# Reading a nanobody interface on an SMI1-KNR4 protein

The starting design is a nanobody modelled against an SMI1-KNR4 cell-wall protein from Burkholderiales, which it meets with both its loops and its framework.

Target: MYDDLLPLKTPEKLLGNLKPVDAADLRRKHADLPDDYVSFLSRIGAGTIGRSQYSLYTGLVEPGFVYGDVPPQLAGVLLFGDDFQGFNAGFRTKTWEVVEIDPLDRRVHVAAPSFEAFIRNTIKNLL

Starting nanobody: DVQLVESGGGLVQPGGSLRLSCAASESIRRIYYLAWYRQGPGEQRELVAVITINGNANYADSVKGRFTISRDNAKNMVYLLMSNLRPEDTAVYYCNRLLGGPWGQGTQVTVSS

In silico complex, binder last:
């Protein structure tokens, strides 16, 4: 999975700063993580994509650390990244679809049906 | 990647205070989330506090009301003001981006009578 992205991991390429994350560590914290998310973090990595274009976290963070009071539309959401402009992305843990949160009004939009769809589109748009 | 170097740790009595500093090698102005973590003896590293680019801060329950995170974007500094310290706060403290890498050496805080 993701072997086609390995050419982008060379120094100075889009994914060159990403560092692999231990899959066992990820699943220890959240046993039901989607395989496409775990595979990306373990094979490609986490960190900064491009020159401050996307921040992919080494795991998931509860919205309370980001927003304080968690509004009802964020119930069951765990965050995996941001675009350096306050738009967080995360999972709805009931479906594991990817959502984005608008920093201005905390509106939640489905951004992709899966992490793989989300991250491949993000990478494509940054090339 | 920005390099972050922690300092300001030390030995302190229970109820005491310390201010930790974190110096960045590059501008932090565009880094939306900065954080402090700690790792106690035999424990895993845990998130302690997060601060946004706009100065909004959130804390782990174990330190809420006692610790204050701040950032100075002009000086490329992140701080952790720790008050009313307890023996359970003994740990190596690390500064980083929210769930980023790589880690610095950290700064040791020891709370002992």

Numbering runs sequentially along each chain, without an antibody scheme. Every structure and binding effect here comes from computation, not from experiment.

In CDR1, Y32 rests against target Q85 and G86, while Y33 meets target V66 and D82 and hydrogen-bonds to N88. Binder L47, V50, N58 and A60 gather around the target's helical F65, with N58 bonding to its backbone. In CDR3, R97 hydrogen-bonds to target T48 and S55, and L98 leans on target Y57 and V61. Binder L99 lies along the target's Y57–V61 stretch, bonding to T58 through its backbone.

This design is the first running best, and each mutant is built from the running best and compared with it.

## Y32G+R97F

What happens when CDR1 loses a ring and CDR3 gains one? Y32G+R97F is computed to be strongly unfavorable and is dropped. No reliable pose emerges, so we can only infer why: glycine has no side chain to cover target Q85 and G86, and phenylalanine cannot reproduce arginine's hydrogen bonds to target T48 and S55.

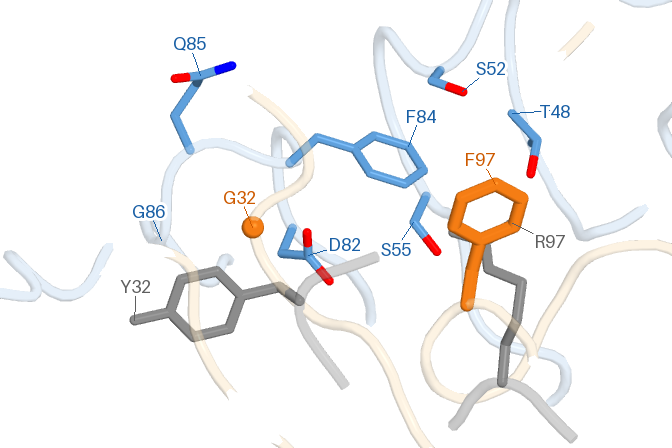
Y32G+R97F near target T48, S55, Q85 and G86, with old side chains gray, new ones orange and target residues blue. Each close-up shows one of several predicted models, with close polar atoms joined by dashes; the text follows the consensus of the predictions, so the two can differ.

## I53L+N54G

How much does I53L+N54G in CDR2 matter? Its computed effect is about neutral, and the running best stays. Neither position keeps a consistent contact with the target before or after, which probably explains the indifference.

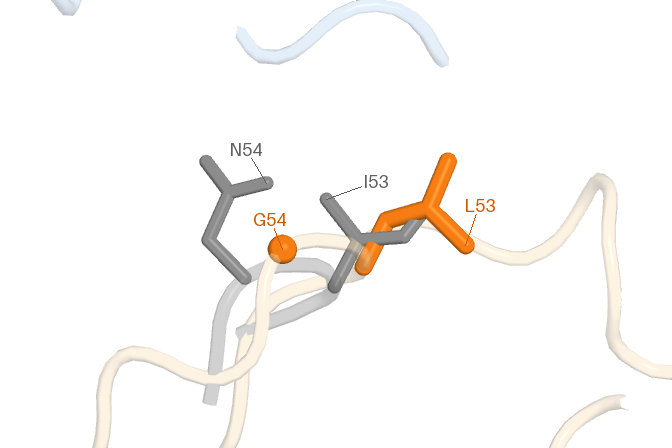
I53L+N54G, with no target residue near enough to draw.

## Y32D+L98I

Can an acid replace tyrosine while leucine becomes its isomer? Y32D+L98I is computed to be highly unfavorable and is set aside, with no dependable pose. Aspartate gives up the ring contact with target Q85 and G86 and may repel nearby D82. Isoleucine branches closer to the backbone and may fit target Y57 and V61 less well.

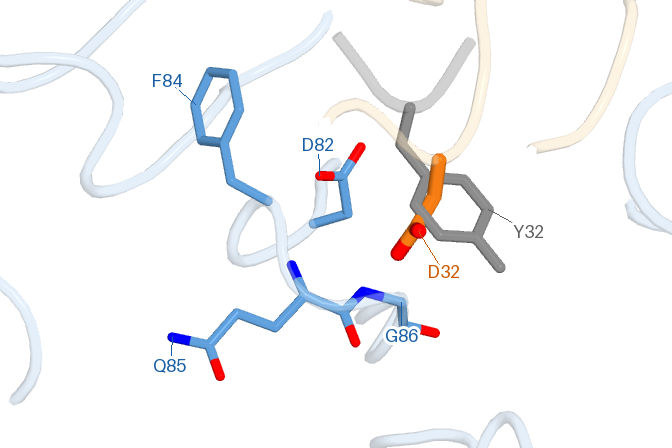
Y32D beside target D82, F84, Q85 and G86.

## R97T+L99G

What if two CDR3 side chains shrink together? R97T+L99G is computed to be favorable and becomes the running best. T97 loses the hydrogen bonds to target T48 and S55, and G99 only grazes target G47 and S55–T58. These thinner contacts do not explain the gain. Glycine may let the loop relax, but neither replacement can be credited alone.

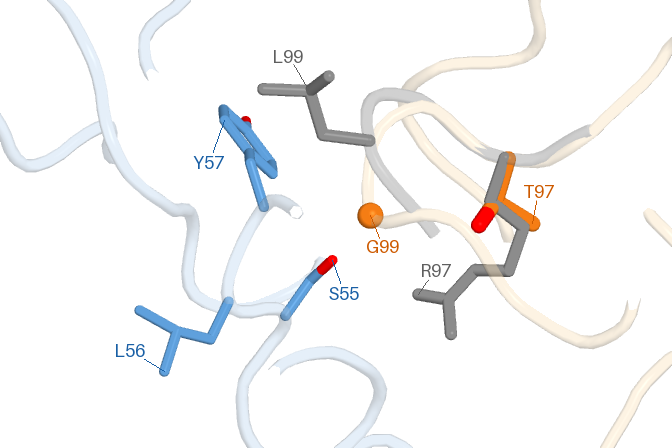
R97T+L99G near target S55, L56 and Y57, with the old binder laid onto the new pose.

## Y33M+G99R

Do long, flexible side chains suit positions 33 and 99? Computed to be strongly unfavorable, Y33M+G99R is discarded and cannot be placed with confidence. Methionine lacks the ring that met target V66 and D82 and the hydroxyl that could bond to N88. Arginine may crowd the target loop that glycine skimmed.

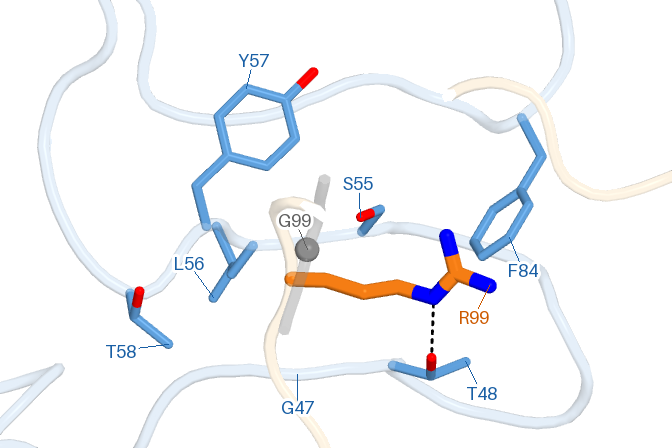
G99R among target G47, T48, S55–T58 and F84.

## Y59W+L98F

Would more aromatic surface help? Y59W+L98F is computed to be very unfavorable, so the running best stands. The pose is uncertain, but crowding is plausible: binder L98 already sits against target Y57, and tryptophan enlarges a residue at the edge of target F65.

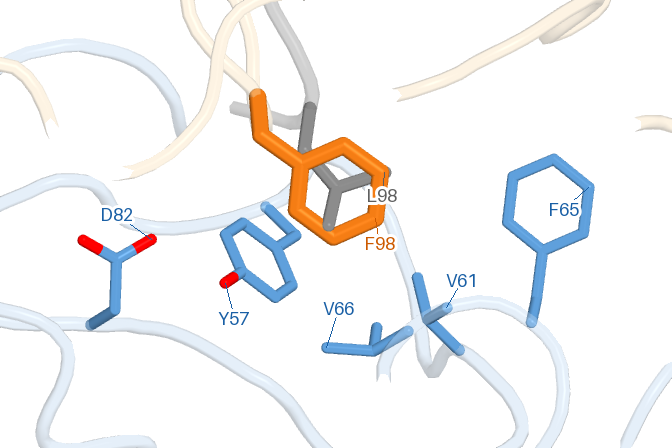
L98F near target Y57, V61, F65 and V66.

## Y32S+G100E

How does a more polar pair fare? Y32S+G100E is computed to be unfavorable and is not kept. E100 gains close contact and a hydrogen bond with target T58, but S32 merely brushes target F84, Q85 and G86, where tyrosine lay snugly. The lost ring may cost more than the new bond returns.

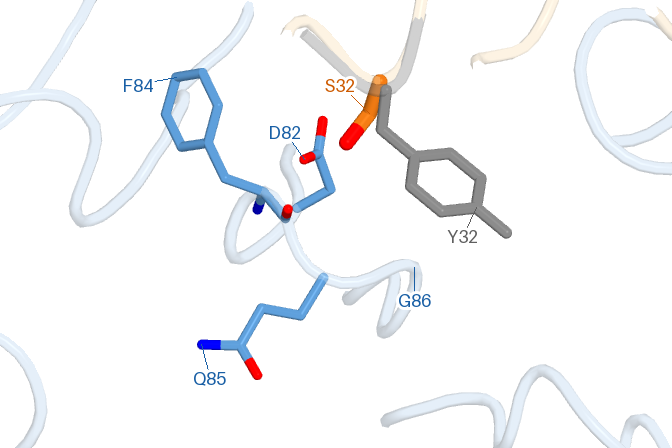
Y32S facing target D82, F84, Q85 and G86.

## Y32L+G99L

What about leucine at both 32 and 99? The running best holds, as Y32L+G99L is computed to be unfavorable. L32 retains only target F84, and binder Y33 loses its packing with target D82 and N88. Meanwhile L99 settles against target G47, S55 and Y57, L98 gains a backbone bond to target T58, and Q44 reaches target R28. These gains apparently do not offset a looser CDR1.

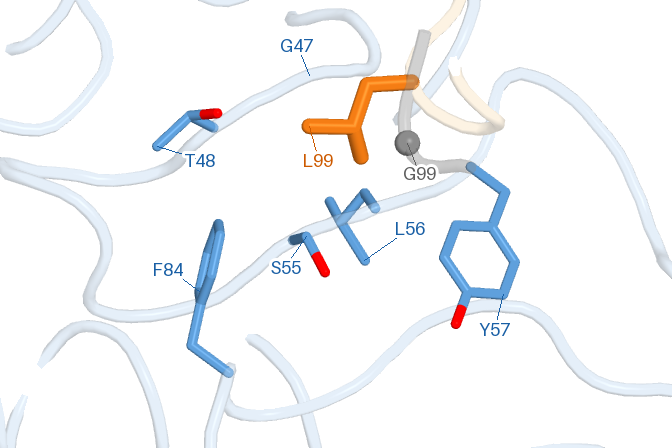
G99L beside target G47, S55, L56 and Y57.

## T52V+L98S

Can a hydroxyl leave position 52 as another arrives at 98? T52V+L98S is computed to be highly unfavorable and is dropped, without a trustworthy pose. T52 hardly reached target V66, whereas L98 pressed against target Y57, so losing leucine's hydrophobic bulk is the likelier cause.

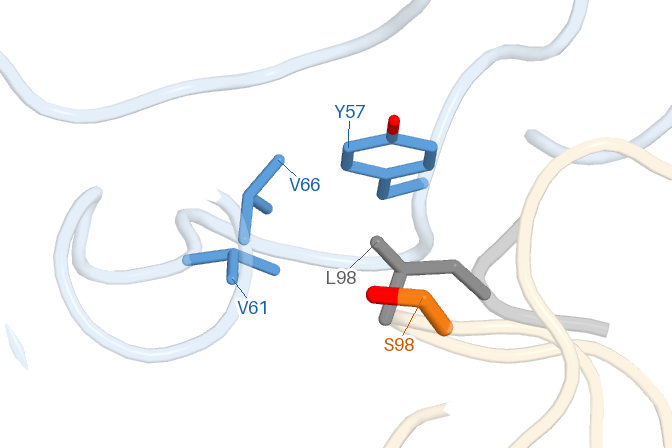
L98S near target Y57, V61 and V66.

## Y59L+G100R

What follows from Y59L+G100R? The mutant is computed to be strongly unfavorable and goes no further. Y59 and G100 had only glancing contacts, with target F65 and with target G47 and T58 respectively, and no reliable new pose is found. The contacts leave so large a loss unexplained.

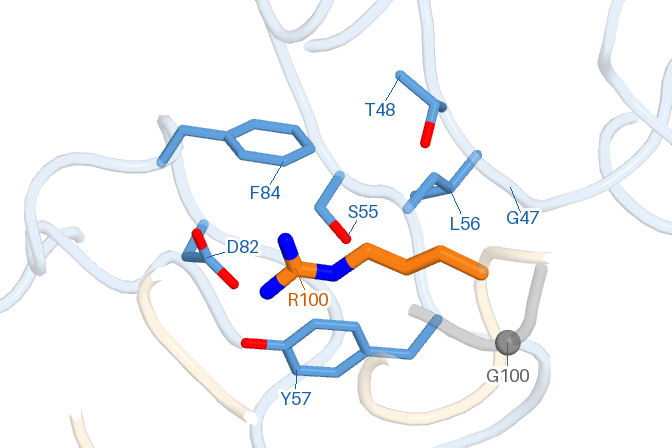
G100R laid onto the earlier design's pose, near target G47, T48, S55 and Y57.

## Y32F+L98S

Suppose position 32 keeps a ring while 98 becomes serine: what then? Y32F+L98S is computed to be very unfavorable and is left behind, its placement unresolved. Both mutants containing L98S fare badly, which points to the lost contact with target Y57, though removing the binder's Y32 hydroxyl may also matter.

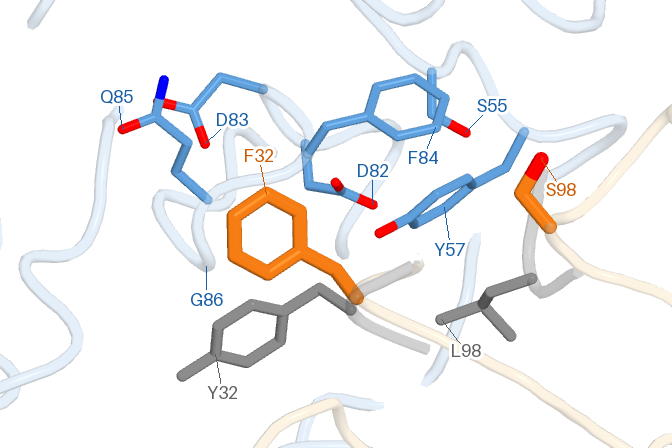
Y32F+L98S laid onto the earlier design's pose, near target Y57, F84, Q85 and G86.

## L98K+G99T

Will CDR3 take lysine and threonine side by side? Computed to be highly unfavorable, L98K+G99T is rejected and yields no convincing pose. Lysine would bring a charge to the hydrophobic surface of target Y57 and V61, and threonine may restrict a backbone that glycine left free.

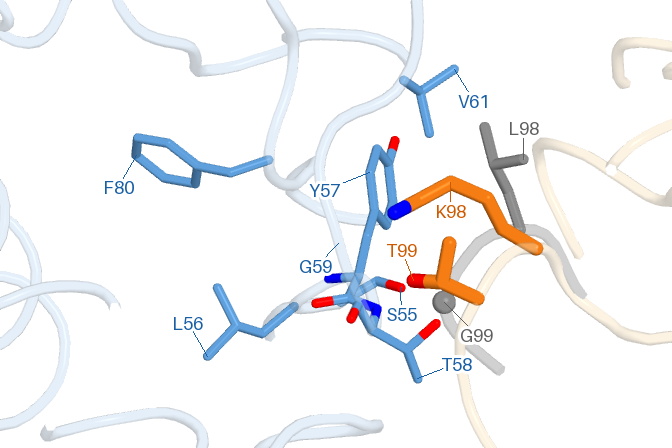
L98K+G99T laid onto the earlier design's pose, beside target Y57, T58 and V61.

## Y33F+T97R

What if position 33 sheds its hydroxyl as arginine returns to 97? Y33F+T97R is computed to be favorable, making it the running best. F33 cannot hydrogen-bond to target N88, but still nestles against it, V66 and D82, and adds G86. R97 bonds to target T48 and leans on F84, while the binder's G99 backbone now bonds to target T58.

The ring at 33 thus seems more important than its hydroxyl, although either replacement could supply the gain. Relative to the start, the design now carries Y33F+L99G.

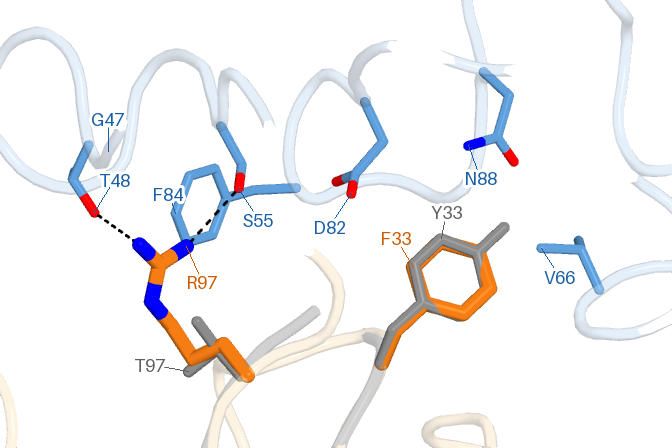
Y33F+T97R among target T48, V66, D82, F84 and N88.

## F33M+Y59I

Can nonaromatic, hydrophobic side chains stand in for two rings? F33M+Y59I is computed to be strongly unfavorable and is not adopted; its pose is unreliable. Methionine at 33 has now appeared in two poor mutants, suggesting that the surface around target V66 and D82 prefers a flat ring. Y59I may share the blame.

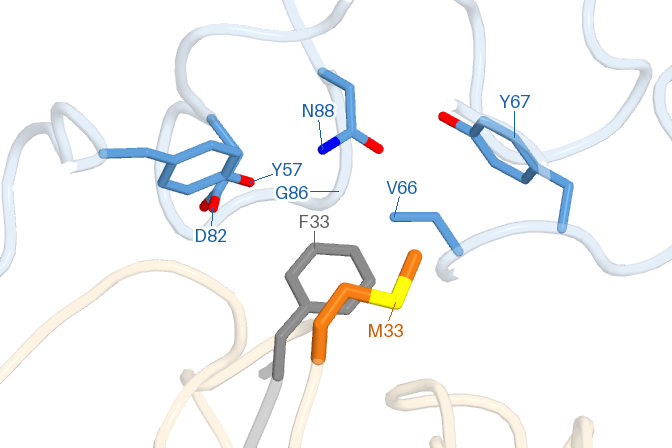
F33M near target V66, D82, G86 and N88.

## L98F+G99L

Is there room for more bulk in CDR3? L98F+G99L is computed to be very unfavorable, leaving the running best in place. Without a dependable pose, we can only suspect that phenylalanine fits poorly against target Y57 and V61. Leucine at 99 bonded to target T58 in the starting design, so it does not in itself forbid that backbone pairing.

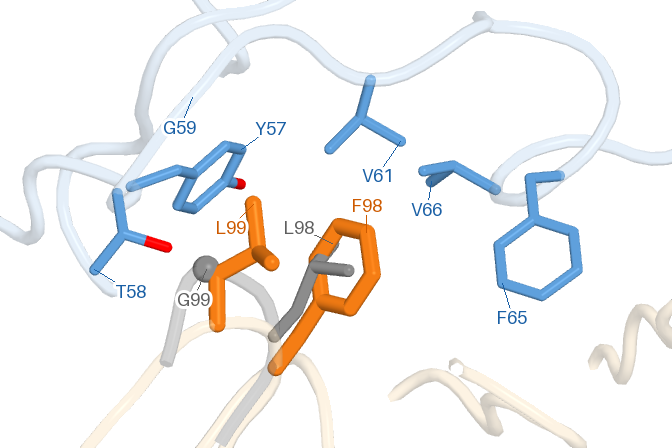
L98F+G99L beside target Y57, T58, G59 and V61.

## Y32F+Y59F

How much rides on two tyrosine hydroxyls? Y32F+Y59F is computed to be strongly unfavorable and is discarded. Yet F32 still lies against target Q85 and G86, and F59 still grazes target F65. The contacts offer no explanation, a reminder that a conservative replacement need not be harmless.

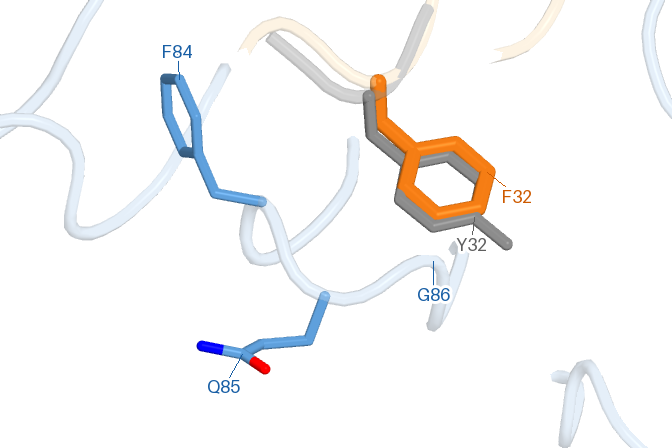
Y32F against target F84, Q85 and G86.

## T52A+G101I

What comes of trimming CDR2 while adding a side chain to CDR3? T52A+G101I is computed to be favorable and takes over as the running best. Position 52 has no lasting target contact in either form. Where G101 skimmed target T58, I101 fits against both T58 and K19. Binder P102 also meets target K19, and Y32 regains target F84, while F33 loses target N88.

Isoleucine plausibly extends the interface over the nonpolar parts of lysine and threonine, though its effect is not separated from that of T52A.

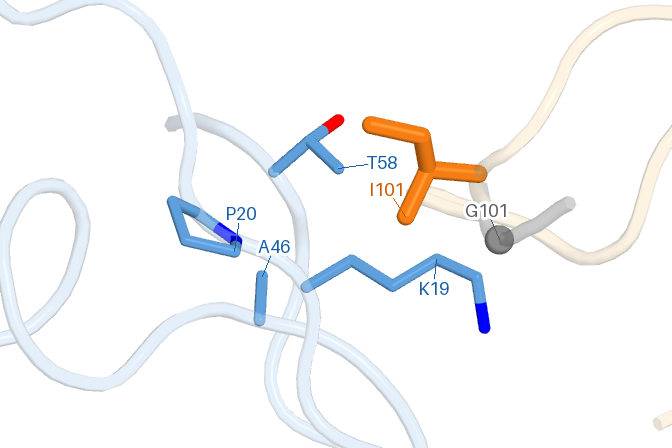
G101I near target K19, P20, A46 and T58.

## The resulting design

The overall best carries Y33F+T52A+L99G+G101I. Together these replacements are computed to be strongly favorable relative to the start, and the interface is predicted with confidence.

Final nanobody: DVQLVESGGGLVQPGGSLRLSCAASESIRRIYFLAWYRQGPGEQRELVAVIAINGNANYADSVKGRFTISRDNAKNMVYLLMSNLRPEDTAVYYCNRLGGIPWGQGTQVTVSS

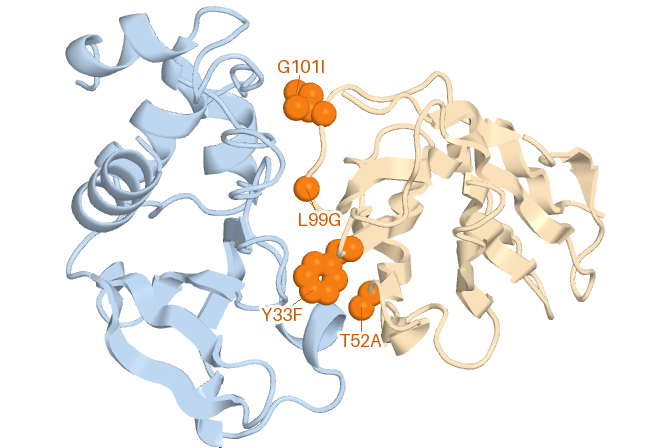
The whole final complex, with the target pale blue, the binder pale orange and side chains that differ from the start as orange spheres.

## What does this target want from a binder?

The predictions favor aromatic rings in CDR1: tyrosine at 32 against target F84, Q85 and G86, and phenylalanine or tyrosine at 33 against target V66 and D82. Binder L47, V50, N58 and A60 surround target F65 in both the starting and final designs, although their alternatives are untested.

In CDR3, the favored arrangement has leucine at 98 on target Y57 and V61, glycine at 99 pairing its backbone with target T58, and hydrophobic I101 and P102 at target K19. Arginine at 97 supplies a hydrogen bond to target T48, though threonine also appears there in a favorable mutant.

The predictions discourage replacing binder Y32 or Y59, even with phenylalanine, and removing the ring at 33. They also disfavor changing the size, branching or polarity of L98, and adding side chains at 99 or 100. Because replacements always come in pairs here, these preferences are inferences, firmest where several different mutants agree.